Client: The target is a fumarylacetoacetate hydrolase from Pseudomonadota: MFFCKPADALVTEDRPVRYPLATEQLHHEVELVVALKSGGVNILEAEADNCIFGYAVGIDLTRRDLQAEAKRSGRPWDLAKSFDESAPLGTIVPRKRIKLNSKSSISLSVNGLNRQLGTLGEMIWNVDEIIQVLSSFYRLQAGDLIFMGTPSGVGPLLPGDDVDASIQGLPPIALRVLERD

The starting nanobody, numbered sequentially, is: EVQLVESGGGLVQAGDSLRLSCTASGRTSSIALIAWFRQAPGKEREFVSVIDWRTGSPDYADSVRGRFSISADSAKNTVYLQMNSLKPEDTAVYYCAVSRFKFEDYYDTKPFYPHWGQGTQVTVSS

A model of the two together, with the target as the first chain:
């Protein structure tokens, strides 16, 4: 349920996002994002903290219909999320300047109505464990962003929607979905 | 992609001023920040100054605050670093870099700048 994104696959927060091509099912997923200052392979859980630069709020915009089609056809389904995807990212806060814990809230609303609401403790593996697991499959690098998963309540976005996403203690994201070009 | 070209470096005496330029070309619409870093001989690149490309809001490393000023001319896709009251300690290769991300603190953010210029040498003699 987790993946790495290269830094250049993401877009800045606060800019409007155009409804993407090739989809009729754009979904929101609010996520804690971990930014890495260093990397490696086979990073031990005990050493994983040293890799963390900080945290941000992210929205993993997913073309759900493309994801479903990729699964049915046996093609790589990460194309629905990683290539050409728009992933709004809030301001990154250095780890030393923020206190996150299992009770920190994570939420997303659309047009003022709550759609996702939870706490970090309800949905997230220990960040150190995730770094250990990912580094056993990938070479992690400085500048990598790890999306940590999303609470329940994922759902559709439409052109004209205003989306607000927040995690307690981090700068929030506010964005608007625009018509497709 | 984004290409960055620095200019304006040179040899000056302590107390002098210089203005560096960084011109961006290519895919500039995704830029959130343009920053200056510098690298003195035998040291790692360090943060100098940053400007939010959209708002024009600047920030500075403590070592240059009050002496350096960063500004942007969006019509020319160019960022300027005005360096006043130069000291021998300012001797370095100065690099401009772009990021798609914003930060609350700009120290140690070097890994998050994927695009860099080739650098311009500034030498401040005593």
């Amino acid at each position: 349920m987790f993946f790495c994104k290269p830094a250049d696959a993401l877009v800045t927060e606060d800019r409007p996002v155009r409804y993407p091509l090739a989809t009729e099912q754009l979904h929101h997923e609010v996520e804690l994002v971990v930014a890495l200052k260093s990397g490696g392979v086979n990073i031990l859980e005990a050493e994983a903290d040293n890799c963390i630069f900080g945290y941000a709020v992210g929205i993993d915009l997913t073309r759900r219909d493309l994801q479903a089609e990729a699964k049915r056809s046996g093609r790589p389904w990460d194309l629905a999320k990683s290539f050409d995807e728009s992933a709004p990212l809030g301001t990154i806060v250095p780890r030393k300047r923020i206190k996150l814990n299992s009770k920190s809230s994570i939420s997303l609303s659309v047009n003022g109505l709550n759609r996702q609401l939870g706490t970090l403790g309800e949905m997230i593996w220990n960040v150190d464990e995730i770094i250990q697991v990912l580094s056993s499959f990938y070479r992690l690098q400085a500048g990598d962003l790890i999306f940590m998963g999303t609470p329940s309540g994922v759902g559709p976005l439409l052109p004209g929607d205003d989306v607000d996403a927040s995690i307690q203690g981090l700068p929030p994201i506010a964005l608007r979905v625009l018509e497709r070009d | 992609e984004v290409q960055l070209v620095e200019s304006g470096g040179g040899l000056v005496q302590a107390g002098d001023s210089l203005r560096l330029s960084c011109t961006a070309s290519g895919r500039t619409s995704s830029i959130a920040l343009i920053a200056w870093f510098r690298q003195a001989p035998g040291k790692e690149r360090e943060f100098v100054s940053v400007i939010d490309w959209r708002t024009g809001s600047p920030d500075y490393a403590d070592s240059v605050r009050g002496r350096f000023s960063i500004s942007a001319d969006s019509a020319k896709n160019t960022v300027y670093l005005q360096m006043n009251s130069l000291k021998p300690e300012d001797t370095a290769v100065y690099y401009c870099a772009v990021s798609r991300f914003k930060f609350e603190d700009y120290y140690d953010t070097k890994p998050f700048y994927p695009h860099w210029g080739q650098g311009t040498q500034v030498t401040v003699s005593s």

Consultant: All structures and outcomes here are computed rather than measured, with each mutation's effect inferred from how a prediction rates the interface.

Client: What does S30T+F101R do?

Consultant: Predicted affinity falls sharply, and the mutant has no reliable pose. The binder's Ser30, in CDR1, only grazes target Arg15, whereas its Phe101, in CDR3, rests against Ala7, Leu10, Leu89, Ile92 and Leu145. A charge in that hydrophobic patch is the likelier problem, though the mutations are not separated.

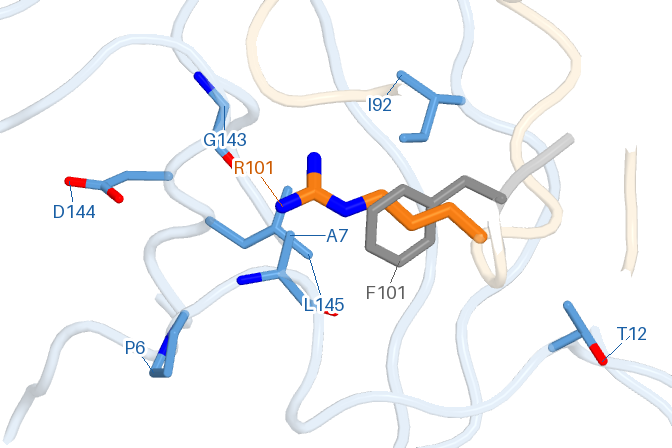
F101R overlaid on the parent's pose, with the old side chain gray, the new one orange and target residues, including Ala7, Ile92 and Leu145, blue. The close-ups each come from a single predicted structure, whose polar contacts are dashed; only those that persist from model to model count as bonds in the text.

Client: And P111L?

Consultant: It is predicted to be very harmful. In the parent, CDR3's Pro111 lies against target Ala142; with leucine, no dependable complex emerges. Proline may supply both a compact contact and a backbone restraint that shapes the loop.

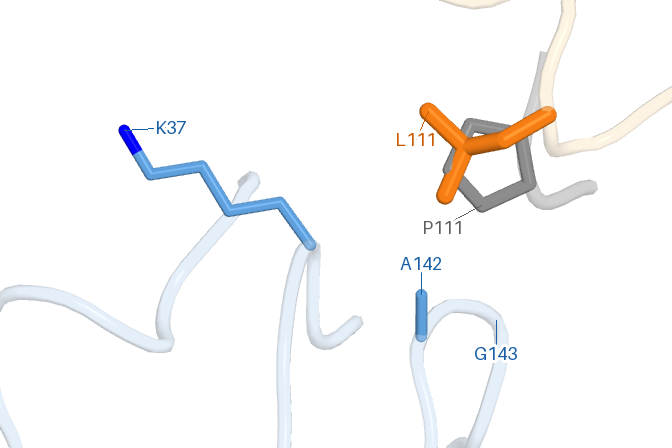
P111L near target Lys37, Ala142 and Gly143.

Client: How about F101G+F112Y?

Consultant: This is a far poorer predicted binder, with no settled placement. Glycine removes the side chain that covers the target's leucine-rich patch. Tyrosine adds a hydroxyl to Phe112, a CDR3 ring that sits on target Ala35, Phe53 and Gly143. Either could be responsible.

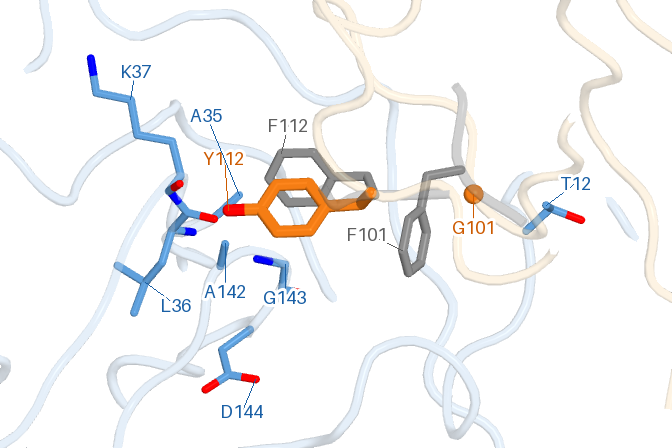
F101G+F112Y on the parent's pose, near target Thr12, Ala35 and Gly143.

Client: What happens with F103D+F112H?

Consultant: The pair is expected to reduce affinity greatly. CDR3's Phe103 contacts target Phe53 and Ile92, and Phe112 also leans on Phe53. The mutant cannot be placed with confidence, plausibly because a charged group and a polar ring make poor partners for this greasy surface.

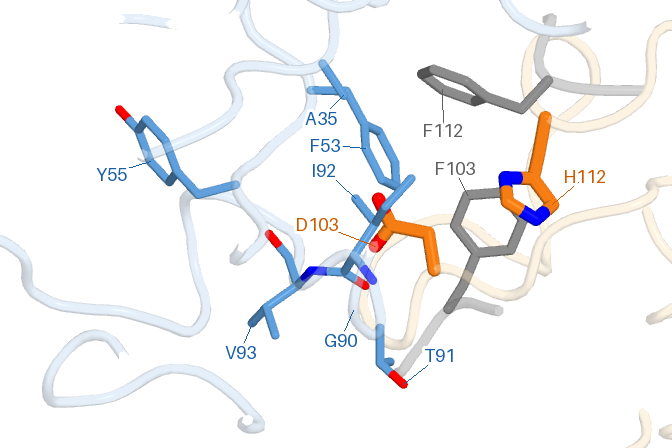
F103D+F112H on the parent's pose, near target Ala35, Phe53 and Ile92.

Client: What about E104R?

Consultant: It is predicted to bind much more weakly, and its pose is uncertain. CDR3's Glu104 lies along target Thr91 and Val93 and makes a backbone-to-backbone hydrogen bond with Ile92. Arginine could make that bond too, so I suspect its length or positive charge, perhaps because target Arg97 is nearby.

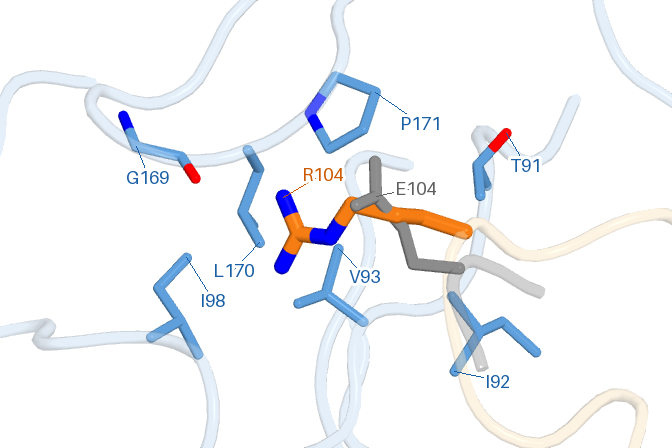
E104R on the parent's pose, near target Thr91, Ile92 and Val93.

Client: And A32G+R100L?

Consultant: Predicted affinity drops steeply, leaving no trustworthy pose. CDR1's Ala32 just brushes target Thr12 and Arg15, and CDR3's Arg100 skims the stretch from Ala7 to Thr12. Such light contacts don't explain the loss.

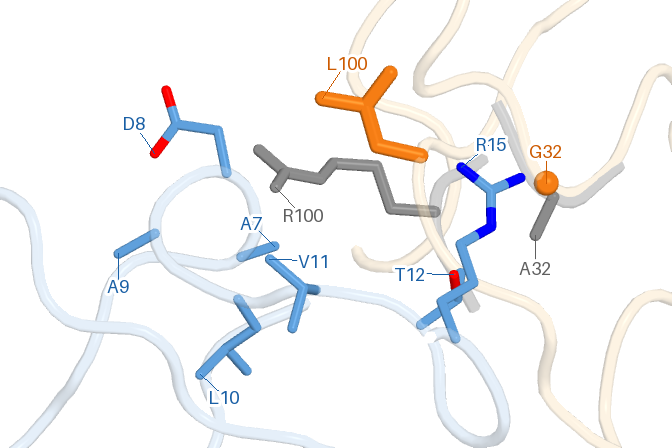
A32G+R100L on the parent's pose, near target Ala7, Thr12 and Arg15.

Client: How does K102S+F112Y fare?

Consultant: It is predicted to be strongly harmful, with no convincing complex. CDR3's Lys102 forms a salt bridge with target Glu13 and a backbone hydrogen bond with Ile92. Serine cannot supply the salt bridge, but tyrosine may also disturb Phe112's nonpolar seat, so the blame stays unassigned.

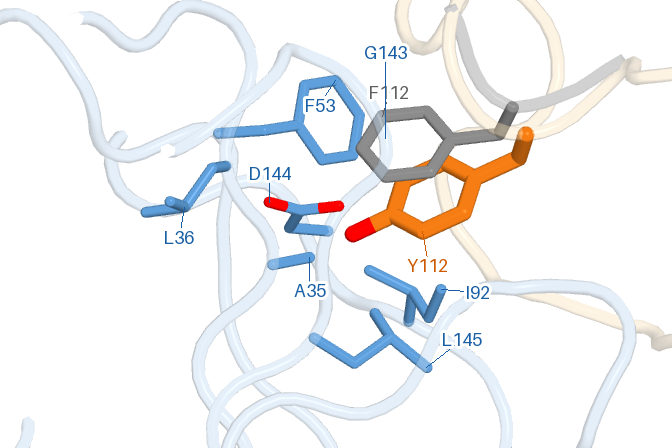
F112Y on the parent's pose, near target Ala35, Phe53 and Gly143.

Client: What of F103P+E104Q?

Consultant: This mutant is a much poorer predicted binder and finds no clear pose. Proline removes the ring lying on target Phe53 and Ile92, and may distort the backbone between binder residues 102 and 104, which both hydrogen-bond to Ile92. Glutamine is the milder substitution, but is not tested alone.

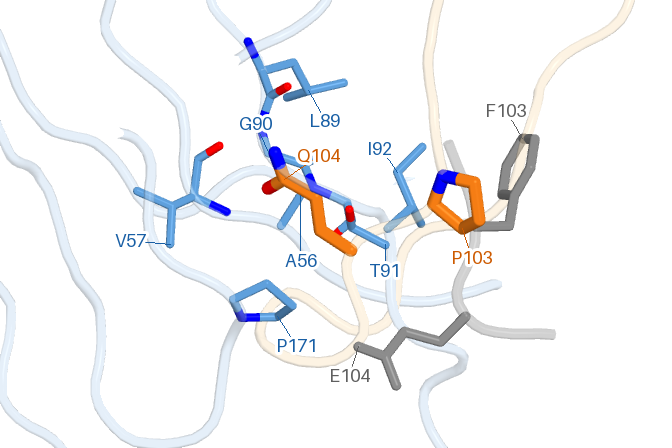
F103P+E104Q on the parent's pose, near target Leu89, Thr91 and Ile92.

Client: And R100N+E104Q?

Consultant: Predicted affinity rises, and this mutant becomes the parent. Where Arg100 only skimmed the surface, Asn100 hydrogen-bonds to the backbone of target Ala7. Gln104 keeps the Ile92 bond and the Val93 contact, though not the packing on Thr91. Elsewhere, CDR2's Arg54 settles against target Asp14 and Arg15, and Lys102 gains contact with Thr12. Neither mutation earns sole credit, but glutamine's presence here points to proline as the previous mutant's problem.

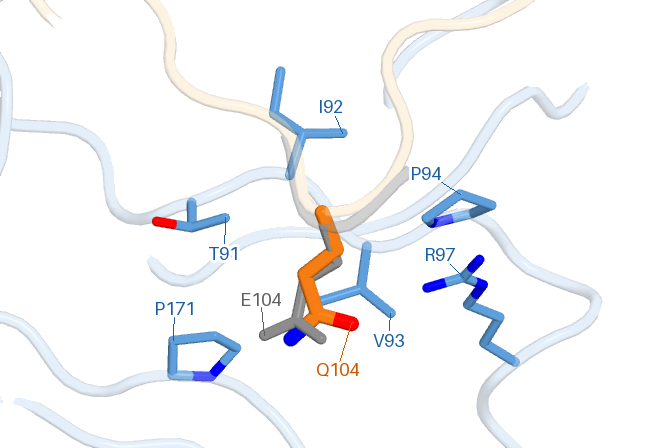
E104Q near target Thr91, Ile92 and Val93.

Client: What does P114E do?

Consultant: It is expected to reduce affinity severely, and the pose becomes unreliable. CDR3's Pro114 has no consistent contact with the target, so contacts don't explain this. Lost loop rigidity or repulsion from target Asp8 are possibilities.

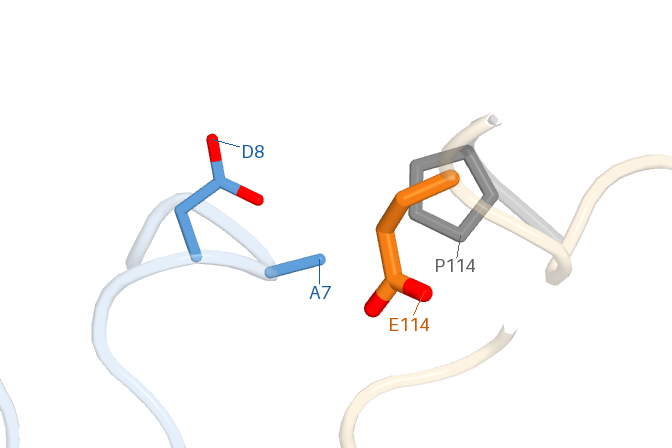
P114E on the parent's pose, near target Ala7 and Asp8.

Client: How about K102Q+F112Y?

Consultant: Binding is predicted to be far weaker, without a credible pose. In this parent, Lys102 lies against target Thr12 and Thr91, pairs with Asp14 and keeps its backbone bond to Ile92. Glutamine gives up the charge. However, every mutant carrying F112Y has fared badly, so I can't conclude that lysine is essential.

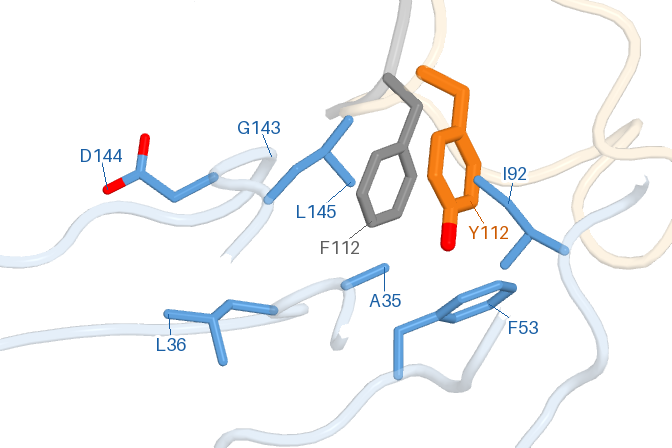
F112Y on the parent's pose, near target Ala35, Phe53 and Gly143.

Client: And F112N?

Consultant: Predicted affinity falls a long way, and no firm pose remains. This time position 112 changes alone. A small amide presumably cannot replace the broad nonpolar face that phenylalanine presents to target Ala35, Phe53 and Gly143.

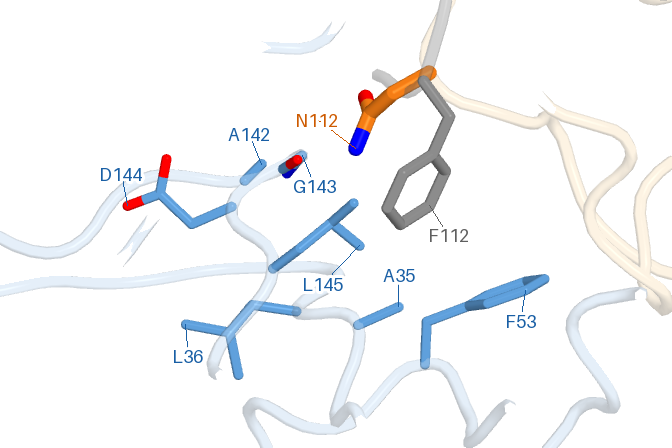
F112N on the parent's pose, near target Ala35, Phe53 and Gly143.

Client: What happens with S29Y+D105G?

Consultant: The pair is expected to enhance affinity, and both mutations carry forward. CDR1's Tyr29 keeps serine's backbone hydrogen bond to target Arg15. In CDR3, Asp105 lay against target Pro94 and formed a salt bridge with Arg97, while Gly105 only grazes Phe53 and Arg97. The binder's Thr109 also loses contact with Phe53. These changes don't explain the gain, though they suggest the salt bridge is dispensable.

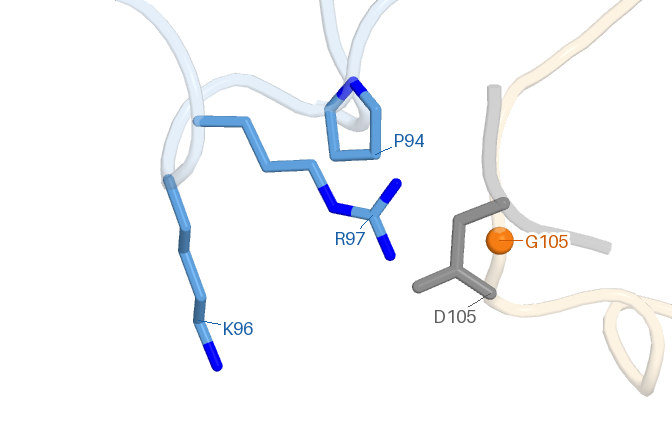
D105G near target Pro94, Lys96 and Arg97.

Client: What about R54S+F112I?

Consultant: It is predicted to be highly harmful, and its placement is unresolved. Serine probably lacks the reach of Arg54, which lies against target Arg15. Isoleucine stays hydrophobic but lacks the flat ring that Phe112 lays on target Phe53 and Gly143. Either loss could matter.

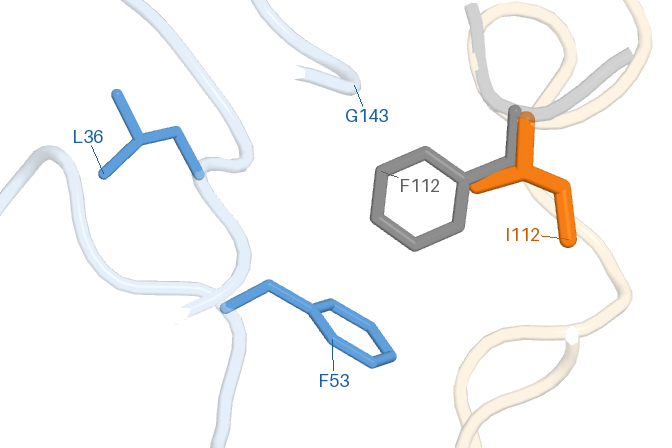
F112I on the parent's pose, near target Leu36, Phe53 and Gly143.

Client: And R54S+F103L?

Consultant: This one is predicted to bind far more weakly, again without a dependable pose. Leucine may fit target Phe53 and Ile92 less well than Phe103 does. But R54S is shared with the previous mutant, so shortening Arg54 could account for both results.

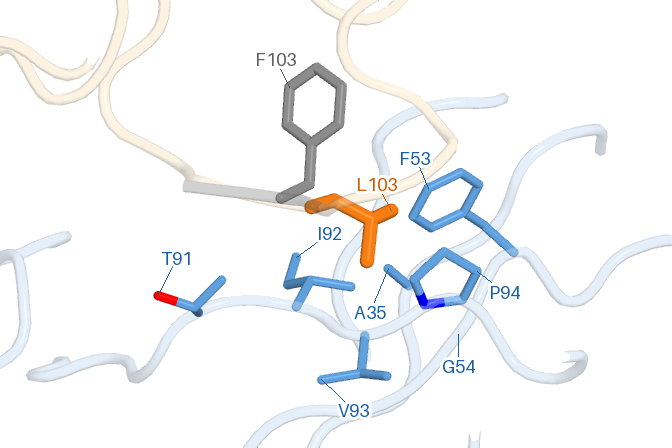
F103L on the parent's pose, near target Phe53, Ile92 and Val93.

Client: How does F101V fare?

Consultant: It is predicted to bind more tightly and becomes the parent. Val101 keeps phenylalanine's contacts with target Leu89 and Ile92 but gives up Leu145, while the binder's Thr109 returns to Phe53. A smaller hydrophobic group may let the loop seat better. That fits the arginine and glycine mutants, since neither offers a compact nonpolar side chain.

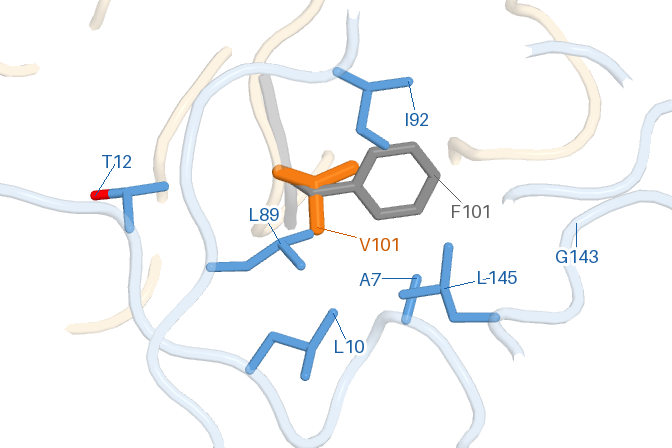
F101V near target Leu89, Ile92 and Leu145.

Client: Which design is best overall?

Consultant: The one carrying S29Y+R100N+F101V+E104Q+D105G, a far better predicted binder than the start, with a confidently modelled interface: EVQLVESGGGLVQAGDSLRLSCTASGRTYSIALIAWFRQAPGKEREFVSVIDWRTGSPDYADSVRGRFSISADSAKNTVYLQMNSLKPEDTAVYYCAVSNVKFQGYYDTKPFYPHWGQGTQVTVSS

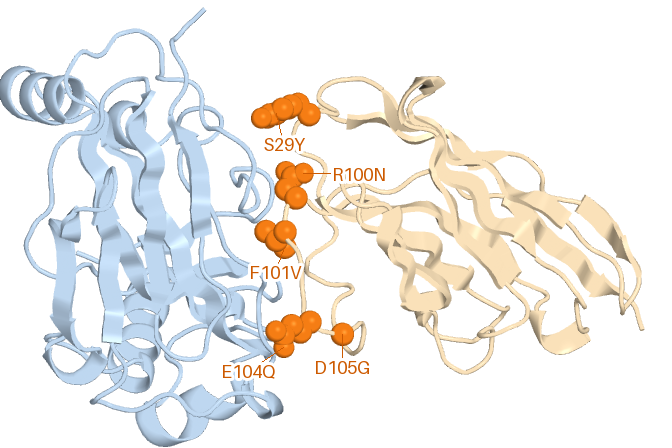
The final complex, with the target pale blue, the binder pale orange and side chains that differ from the start as orange spheres.

Client: So what does this target want from a binder?

Consultant: The predictions favor a CDR3 that hydrogen-bonds to the backbone of target Ile92 through residues 102 and 104 and covers the surrounding hydrophobic surface. That means compact Val101 on target Leu89 and Ile92, Phe103 and Phe112 around target Phe53, and Pro111 against target Ala142. The binder's Asp108 and Thr109 also rest on Phe53.

Around that core, the favored design has neutral amides at 100 and 104, lysine at 102 and glycine at 105. Its Tyr29 and Arg54 lie against target Arg15, while its Arg54 and Arg27 form salt bridges with target Asp14 and Asp84, respectively. Evidence for these choices, and for Phe103, comes from paired mutations or contacts alone.

The clearest things to avoid, each predicted to be very harmful by itself, are arginine at 104, asparagine at 112, leucine at 111 and glutamate at 114. More tentatively, the predictions disfavor charged groups on the hydrophobic patches and shortening Arg54.